Researcher: The target is a DNA-binding MarR family transcriptional regulator from Paenibacillus.

Target sequence: MPFYDLDASFGFLLGKAYRRMSQLLLLRFKPYNITPEQWTILCRLQGNDGISQKELAARADKDPPTTTRILDVLERKGYVRREMNAEDRRSFCVYSTPLGKELAEKLVPIEIQALQDAAGDIPYAQLELLKQLLLQIGRTAEQLHDSQVQDK

Starting minibinder: MKDIKNMSDQELFDYAYEQASKKYKDEYILEAFADFVMDQYKALGGENADDKQAAFDRALDEAIEEFNR

Every structure and binding outcome here is computed, and none is measured.

In the first round, does p.Glu31Asn improve complementarity at the interface?

Modeller: No, predicted binding worsens. Glu31, on the binder's second helix, rests against target Thr35, hydrogen-bonds to Gln38 and forms a salt bridge with Lys77. Asparagine is shorter and neutral, and only grazes Thr35. Binder Asp39 gains a salt bridge with target Lys62, but that apparently cannot make up for the lost reach and charge.

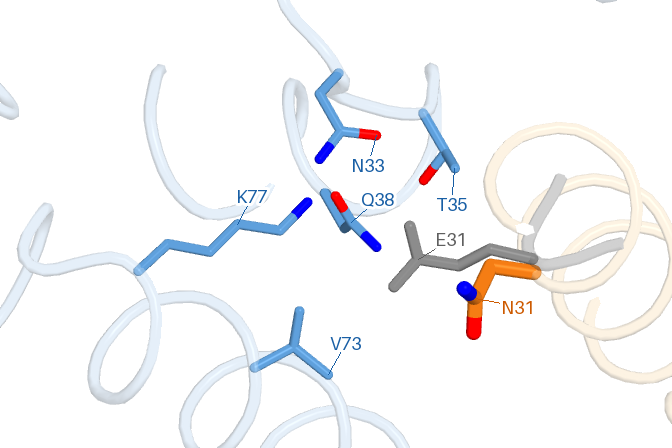
The p.Glu31Asn change, with the old side chain gray, the new one orange and target residues including Thr35, Gln38 and Lys77 blue. In every panel, a dashed line is a polar contact in that particular model; the text counts only contacts that most of the models share.

Researcher: Any binding benefit from p.Ile29Asn?

Modeller: None, it is a large predicted liability. Ile29, on binder helix 2, only brushes target Leu26, yet with asparagine the binder cannot be placed reliably. So light a contact does not explain this; isoleucine may support the binder's own fold.

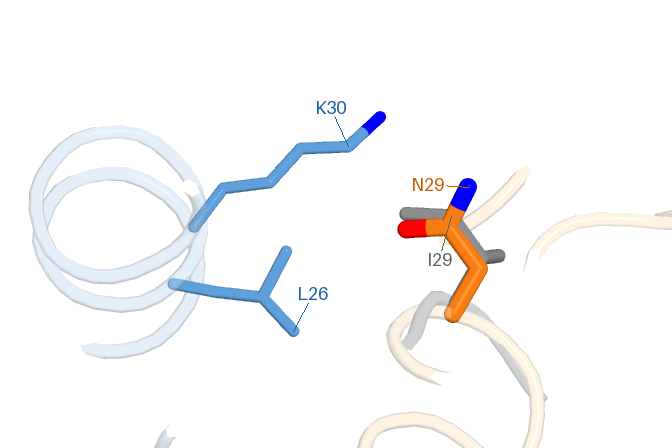
The p.Ile29Asn change beside target Leu26 and Lys30.

Researcher: Does p.Arg69Met weaken binding?

Modeller: Yes, it is predicted to. The binder's terminal Arg69 lies against target Arg20 despite their like charges. Methionine removes that repulsion but finds no lasting contact, and packing is also lost at target Pro65 and Thr35. The packing may be worth more than the repulsion costs.

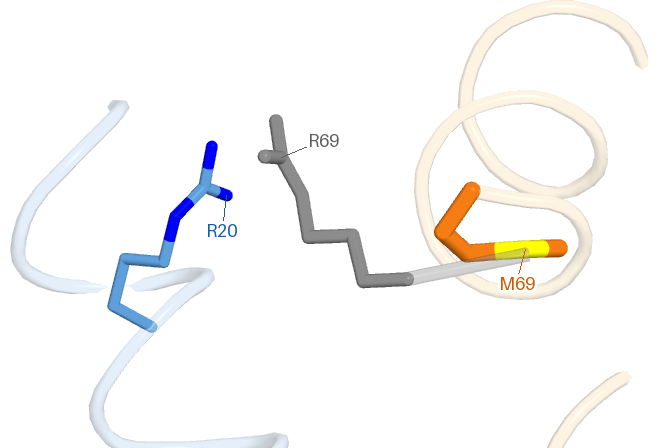
The p.Arg69Met change beside target Arg20.

Researcher: True or false: p.Asp9Tyr would outperform the reference, our best design so far.

Modeller: False, it is expected to underperform by a wide margin. Asp9, on binder helix 1, touches target Pro65 near the similarly charged Asp63. Tyrosine packs against both, but binder Lys42 loses its salt bridge to Asp63. The bulky ring may disturb that pairing, though the contacts do not clearly explain so large a drop.

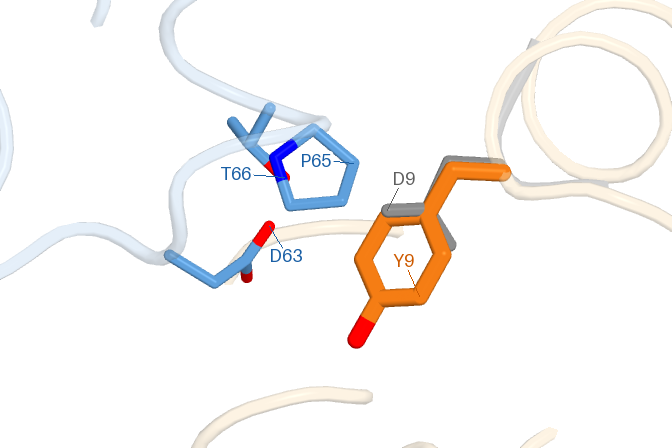
The p.Asp9Tyr change with target Asp63, Pro65 and Thr66.

Researcher: Can the p.Glu62Leu variant out-bind the reference?

Modeller: Yes, the prediction says it can. Glu62, on binder helix 3, has no consistent partner on the target, whereas leucine settles against target Arg19. Arginine has a hydrocarbon stem beneath its charged tip, which plausibly suits a nonpolar neighbour. Leu62 is carried forward in the new reference.

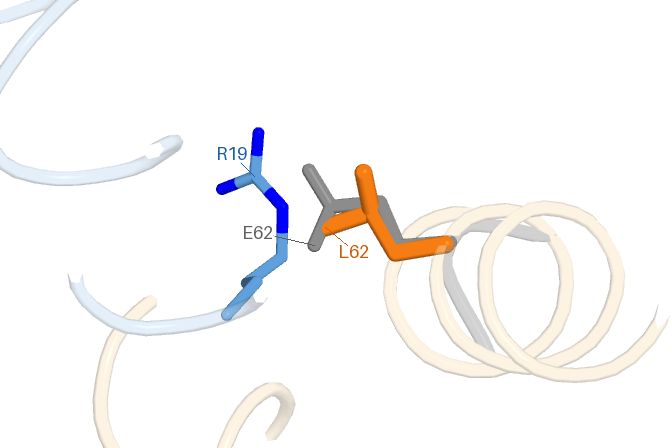
The p.Glu62Leu change beside target Arg19.

Researcher: What is the expected binding outcome of p.Phe13Leu?

Modeller: Likely impaired relative to the reference. Phe13, on binder helix 1, lies against the target's Arg69. Leucine does too, but binder Gln10 loses its contact with that arginine. A flat aromatic ring probably holds arginine better than a branched aliphatic group does.

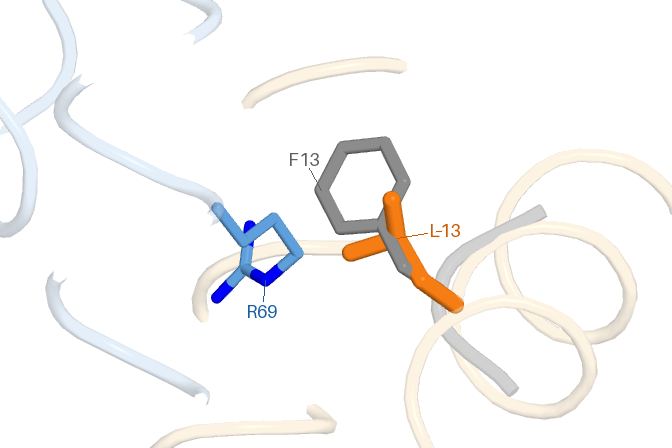
The p.Phe13Leu change beside target Arg69.

Researcher: Does p.Ile29Asp improve the fit with the target?

Modeller: No, modelled binding worsens sharply. Aspartate trades a glancing contact with target Leu26 for a salt bridge to Lys30, while binder Tyr28 loses its packing against Leu26 and binder Gln10 leaves target Arg69. Both polar replacements at position 29 fare badly, suggesting that isoleucine's hydrophobic bulk helps position this end of helix 2.

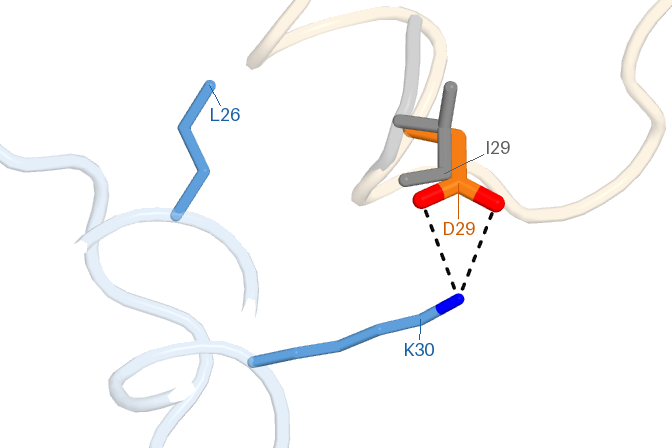
The p.Ile29Asp change with target Leu26 and Lys30.

Researcher: Is there any benefit from p.Ala32Gln?

Modeller: None, it is predicted to be a serious liability. Ala32, on binder helix 2, sits against target Leu26, and with glutamine no trustworthy bound arrangement emerges. The likely reason is that a space suited to a methyl group cannot take a long polar side chain.

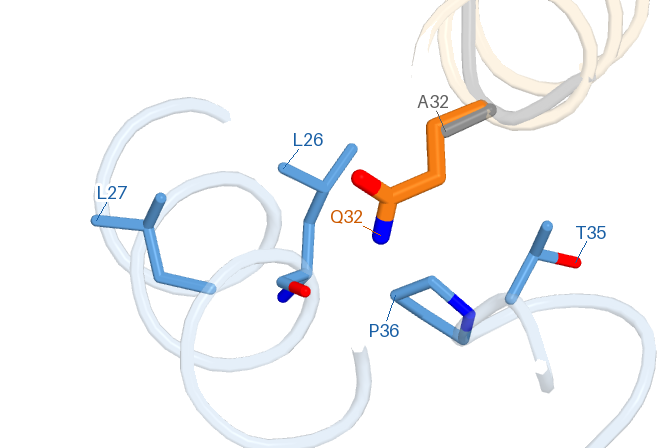
The p.Ala32Gln variant laid onto the reference pose, with target Leu26, Leu27, Thr35 and Pro36.

Researcher: Does p.Phe36Gln weaken binding?

Modeller: No, it strengthens predicted binding. Phe36, on binder helix 2, packs against target Arg19 and Ser22. Glutamine gives up that packing and hydrogen-bonds to target Gln23. This patch is polar, so an amide may match it better than a hydrophobic ring. Gln36 joins Leu62 in the reference.

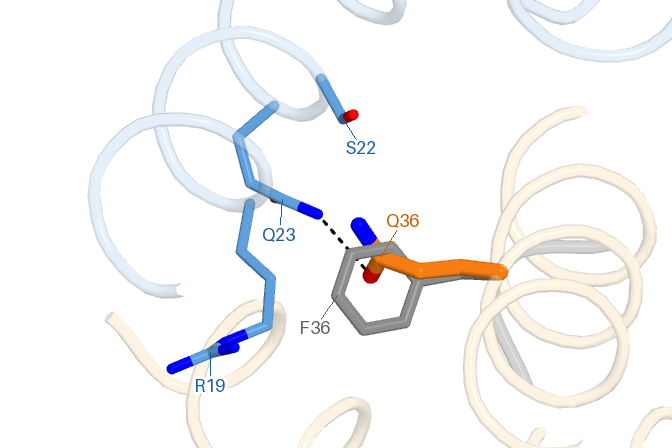
The p.Phe36Gln change with target Arg19, Ser22 and Gln23.

Researcher: True or false: p.Glu66Gln would outperform this reference.

Modeller: False, it is predicted to underperform. Glu66, on binder helix 3, forms salt bridges with target Arg19 and Arg20. Glutamine keeps the packing against Arg19 and Gln23 but loses those bridges. It gains a hydrogen bond to Gln23, while binder Gln36 switches to target Tyr18. With the shape so similar, the missing charge is the probable cause.

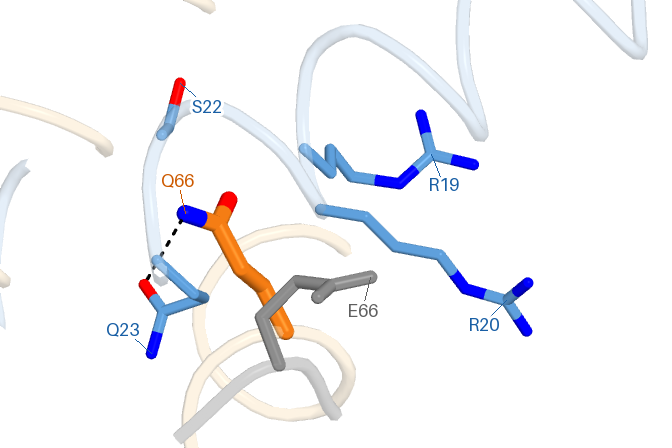
The p.Glu66Gln change with target Arg19, Arg20, Ser22 and Gln23.

Researcher: Can p.Phe67Leu out-bind the reference?

Modeller: No, its computed binding falls short. Phe67, on binder helix 3, rests on target Gln23 and Leu26, and the smaller leucine keeps neither contact, presumably for lack of reach. Packing also disappears between binder Met38 and target Arg69, and between binder Asp39 and target Tyr18.

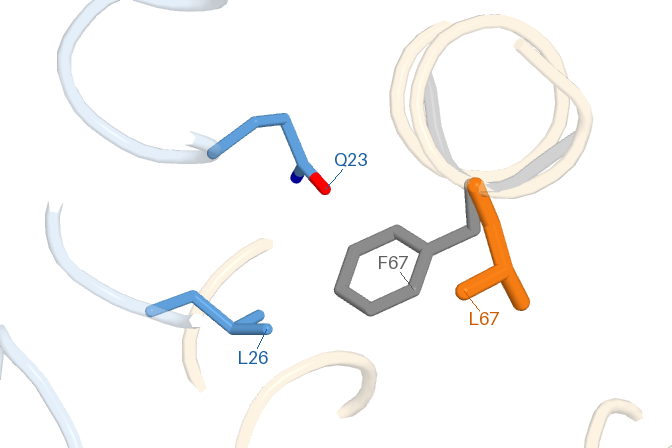
The p.Phe67Leu change beside target Gln23 and Leu26.

Researcher: Report the expected outcome of p.Tyr28Asp.

Modeller: Likely much impaired relative to the reference. Tyr28, on binder helix 2, hydrogen-bonds to the backbone of target Leu26 and Ile34, and nestles among those residues, Lys30, Asn33 and Thr35. With aspartate, the binder's placement becomes uncertain. A short acid probably replaces neither the ring's broad surface nor its far-reaching hydroxyl.

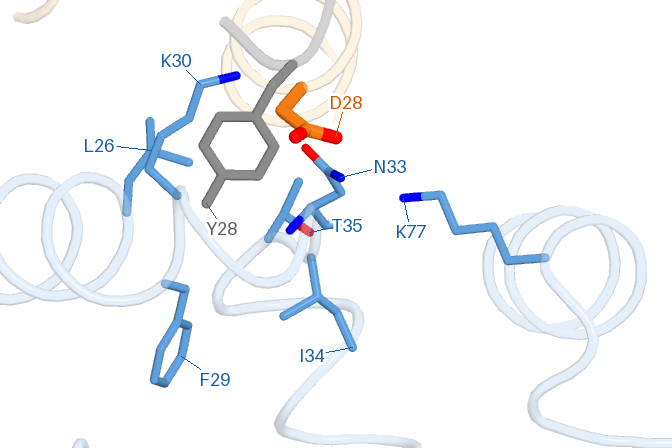
The p.Tyr28Asp change among target residues including Leu26, Lys30, Asn33, Ile34 and Thr35.

Researcher: Does p.Lys42Tyr improve complementarity?

Modeller: No, predicted binding is about the same. Lys42, on binder helix 2, forms a salt bridge with target Asp63. Tyrosine loses the bridge but packs against Asp63 and Thr66, while binder Asp9 gains a hydrogen bond to target Thr66 and a salt bridge with target Arg69. Gains and losses seem to cancel, and the reference keeps Lys42.

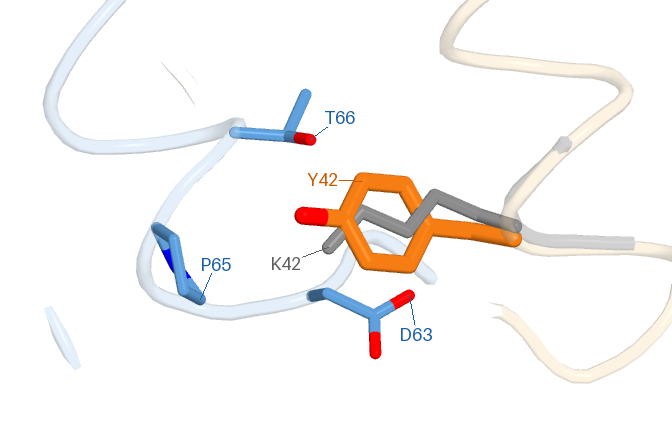
The p.Lys42Tyr change with target Asp63, Pro65 and Thr66.

Researcher: Any binding benefit from p.Phe67Arg?

Modeller: None, the predicted harm is large. Arginine only skims target Gln23 and Leu26, where phenylalanine packs. Like leucine at this position, it fails to replace the ring's contacts, and bringing a charge near nonpolar Leu26 may explain the heavier penalty.

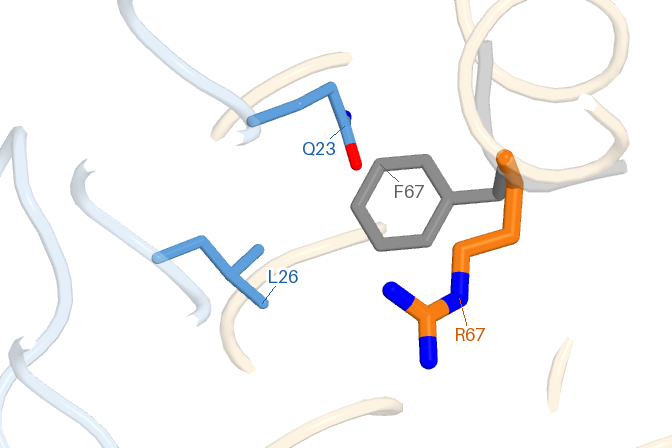
The p.Phe67Arg change beside target Gln23 and Leu26.

Researcher: Does p.Asp26Ser weaken binding?

Modeller: Yes, greatly, according to the prediction. Asp26, in the binder loop before helix 2, forms a salt bridge with target Lys30. The serine variant yields no dependable model of the complex. The charge pair may anchor this edge of the interface, and aspartate may also stabilize the start of the helix.

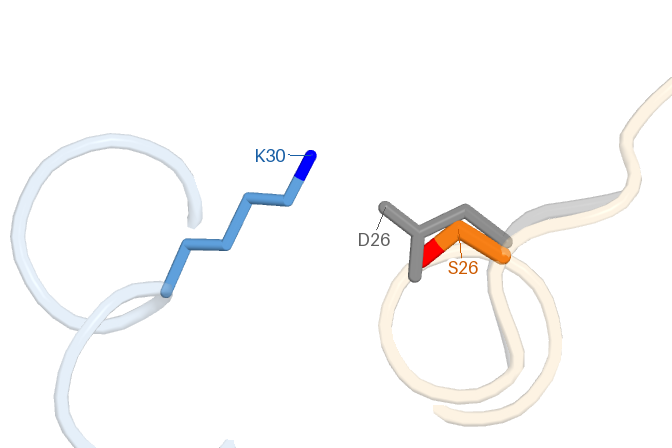
The p.Asp26Ser variant laid onto the reference pose, with target Lys30.

Researcher: True or false: p.Asp9Gly would outperform the reference.

Modeller: False, it is expected to bind less well. Glycine removes the like charge near target Asp63 but also the packing against Pro65, and binder Lys42 switches its salt bridge from target Asp63 to Asp61. Glycine may loosen helix 1 as well. As with tyrosine here, removing an apparent repulsion brings no net gain.

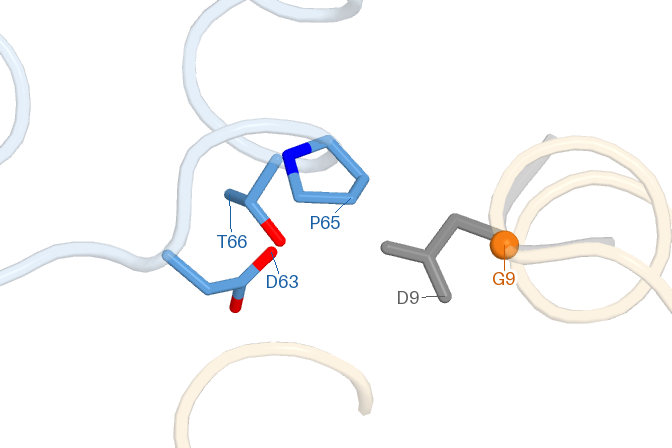
The p.Asp9Gly change with target Asp63, Pro65 and Thr66.

Researcher: Which design is best overall?

Modeller: The p.Phe36Gln/p.Glu62Leu design. It is predicted to bind better than the start, and its interface is modelled with confidence.

Final sequence: MKDIKNMSDQELFDYAYEQASKKYKDEYILEAFADQVMDQYKALGGENADDKQAAFDRALDLAIEEFNR

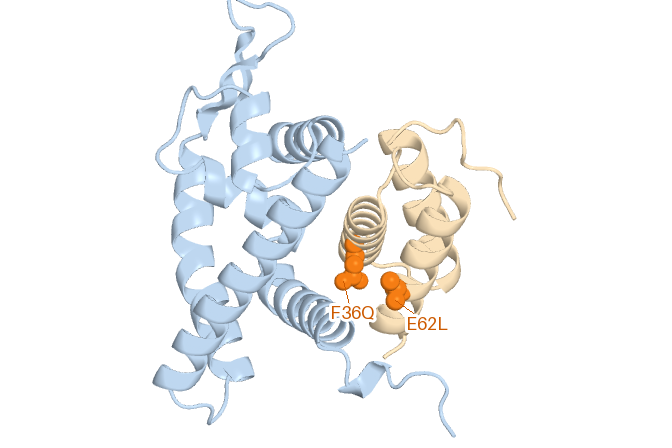
The final complex, with the target pale blue, the binder pale orange and the p.Phe36Gln/p.Glu62Leu side chains as orange spheres.

Researcher: What does this target want from a binder?

Modeller: The predictions favor a close fit around target Leu26 and the nearby loop. On the binder, that means tyrosine at 28 for packing and backbone hydrogen bonds, a small residue at 32 and an aromatic ring at 67. A hydrophobic residue at 29 is favored too, possibly as structural support.

Around that patch, they favor binder acids facing target bases: Asp26 with Lys30, Glu31 with Lys77, and Glu66 with Arg19 and Arg20. Target arginines also offer packing surfaces, Arg19 for binder Leu62 and Arg69 for binder Phe13. At binder position 36, an amide that reaches target Gln23 is preferred to phenylalanine. Binder Asp35 and Asp39 add hydrogen bonds but are untested, and position 42 accepts lysine or tyrosine.

The predictions argue against crowding binder position 32, making 29 polar, replacing the rings at 13, 28 and 67, or neutralizing the acids at 26, 31 and 66. They also favor keeping binder Asp9 and Arg69 over the replacements tried, even though each sits near a like charge.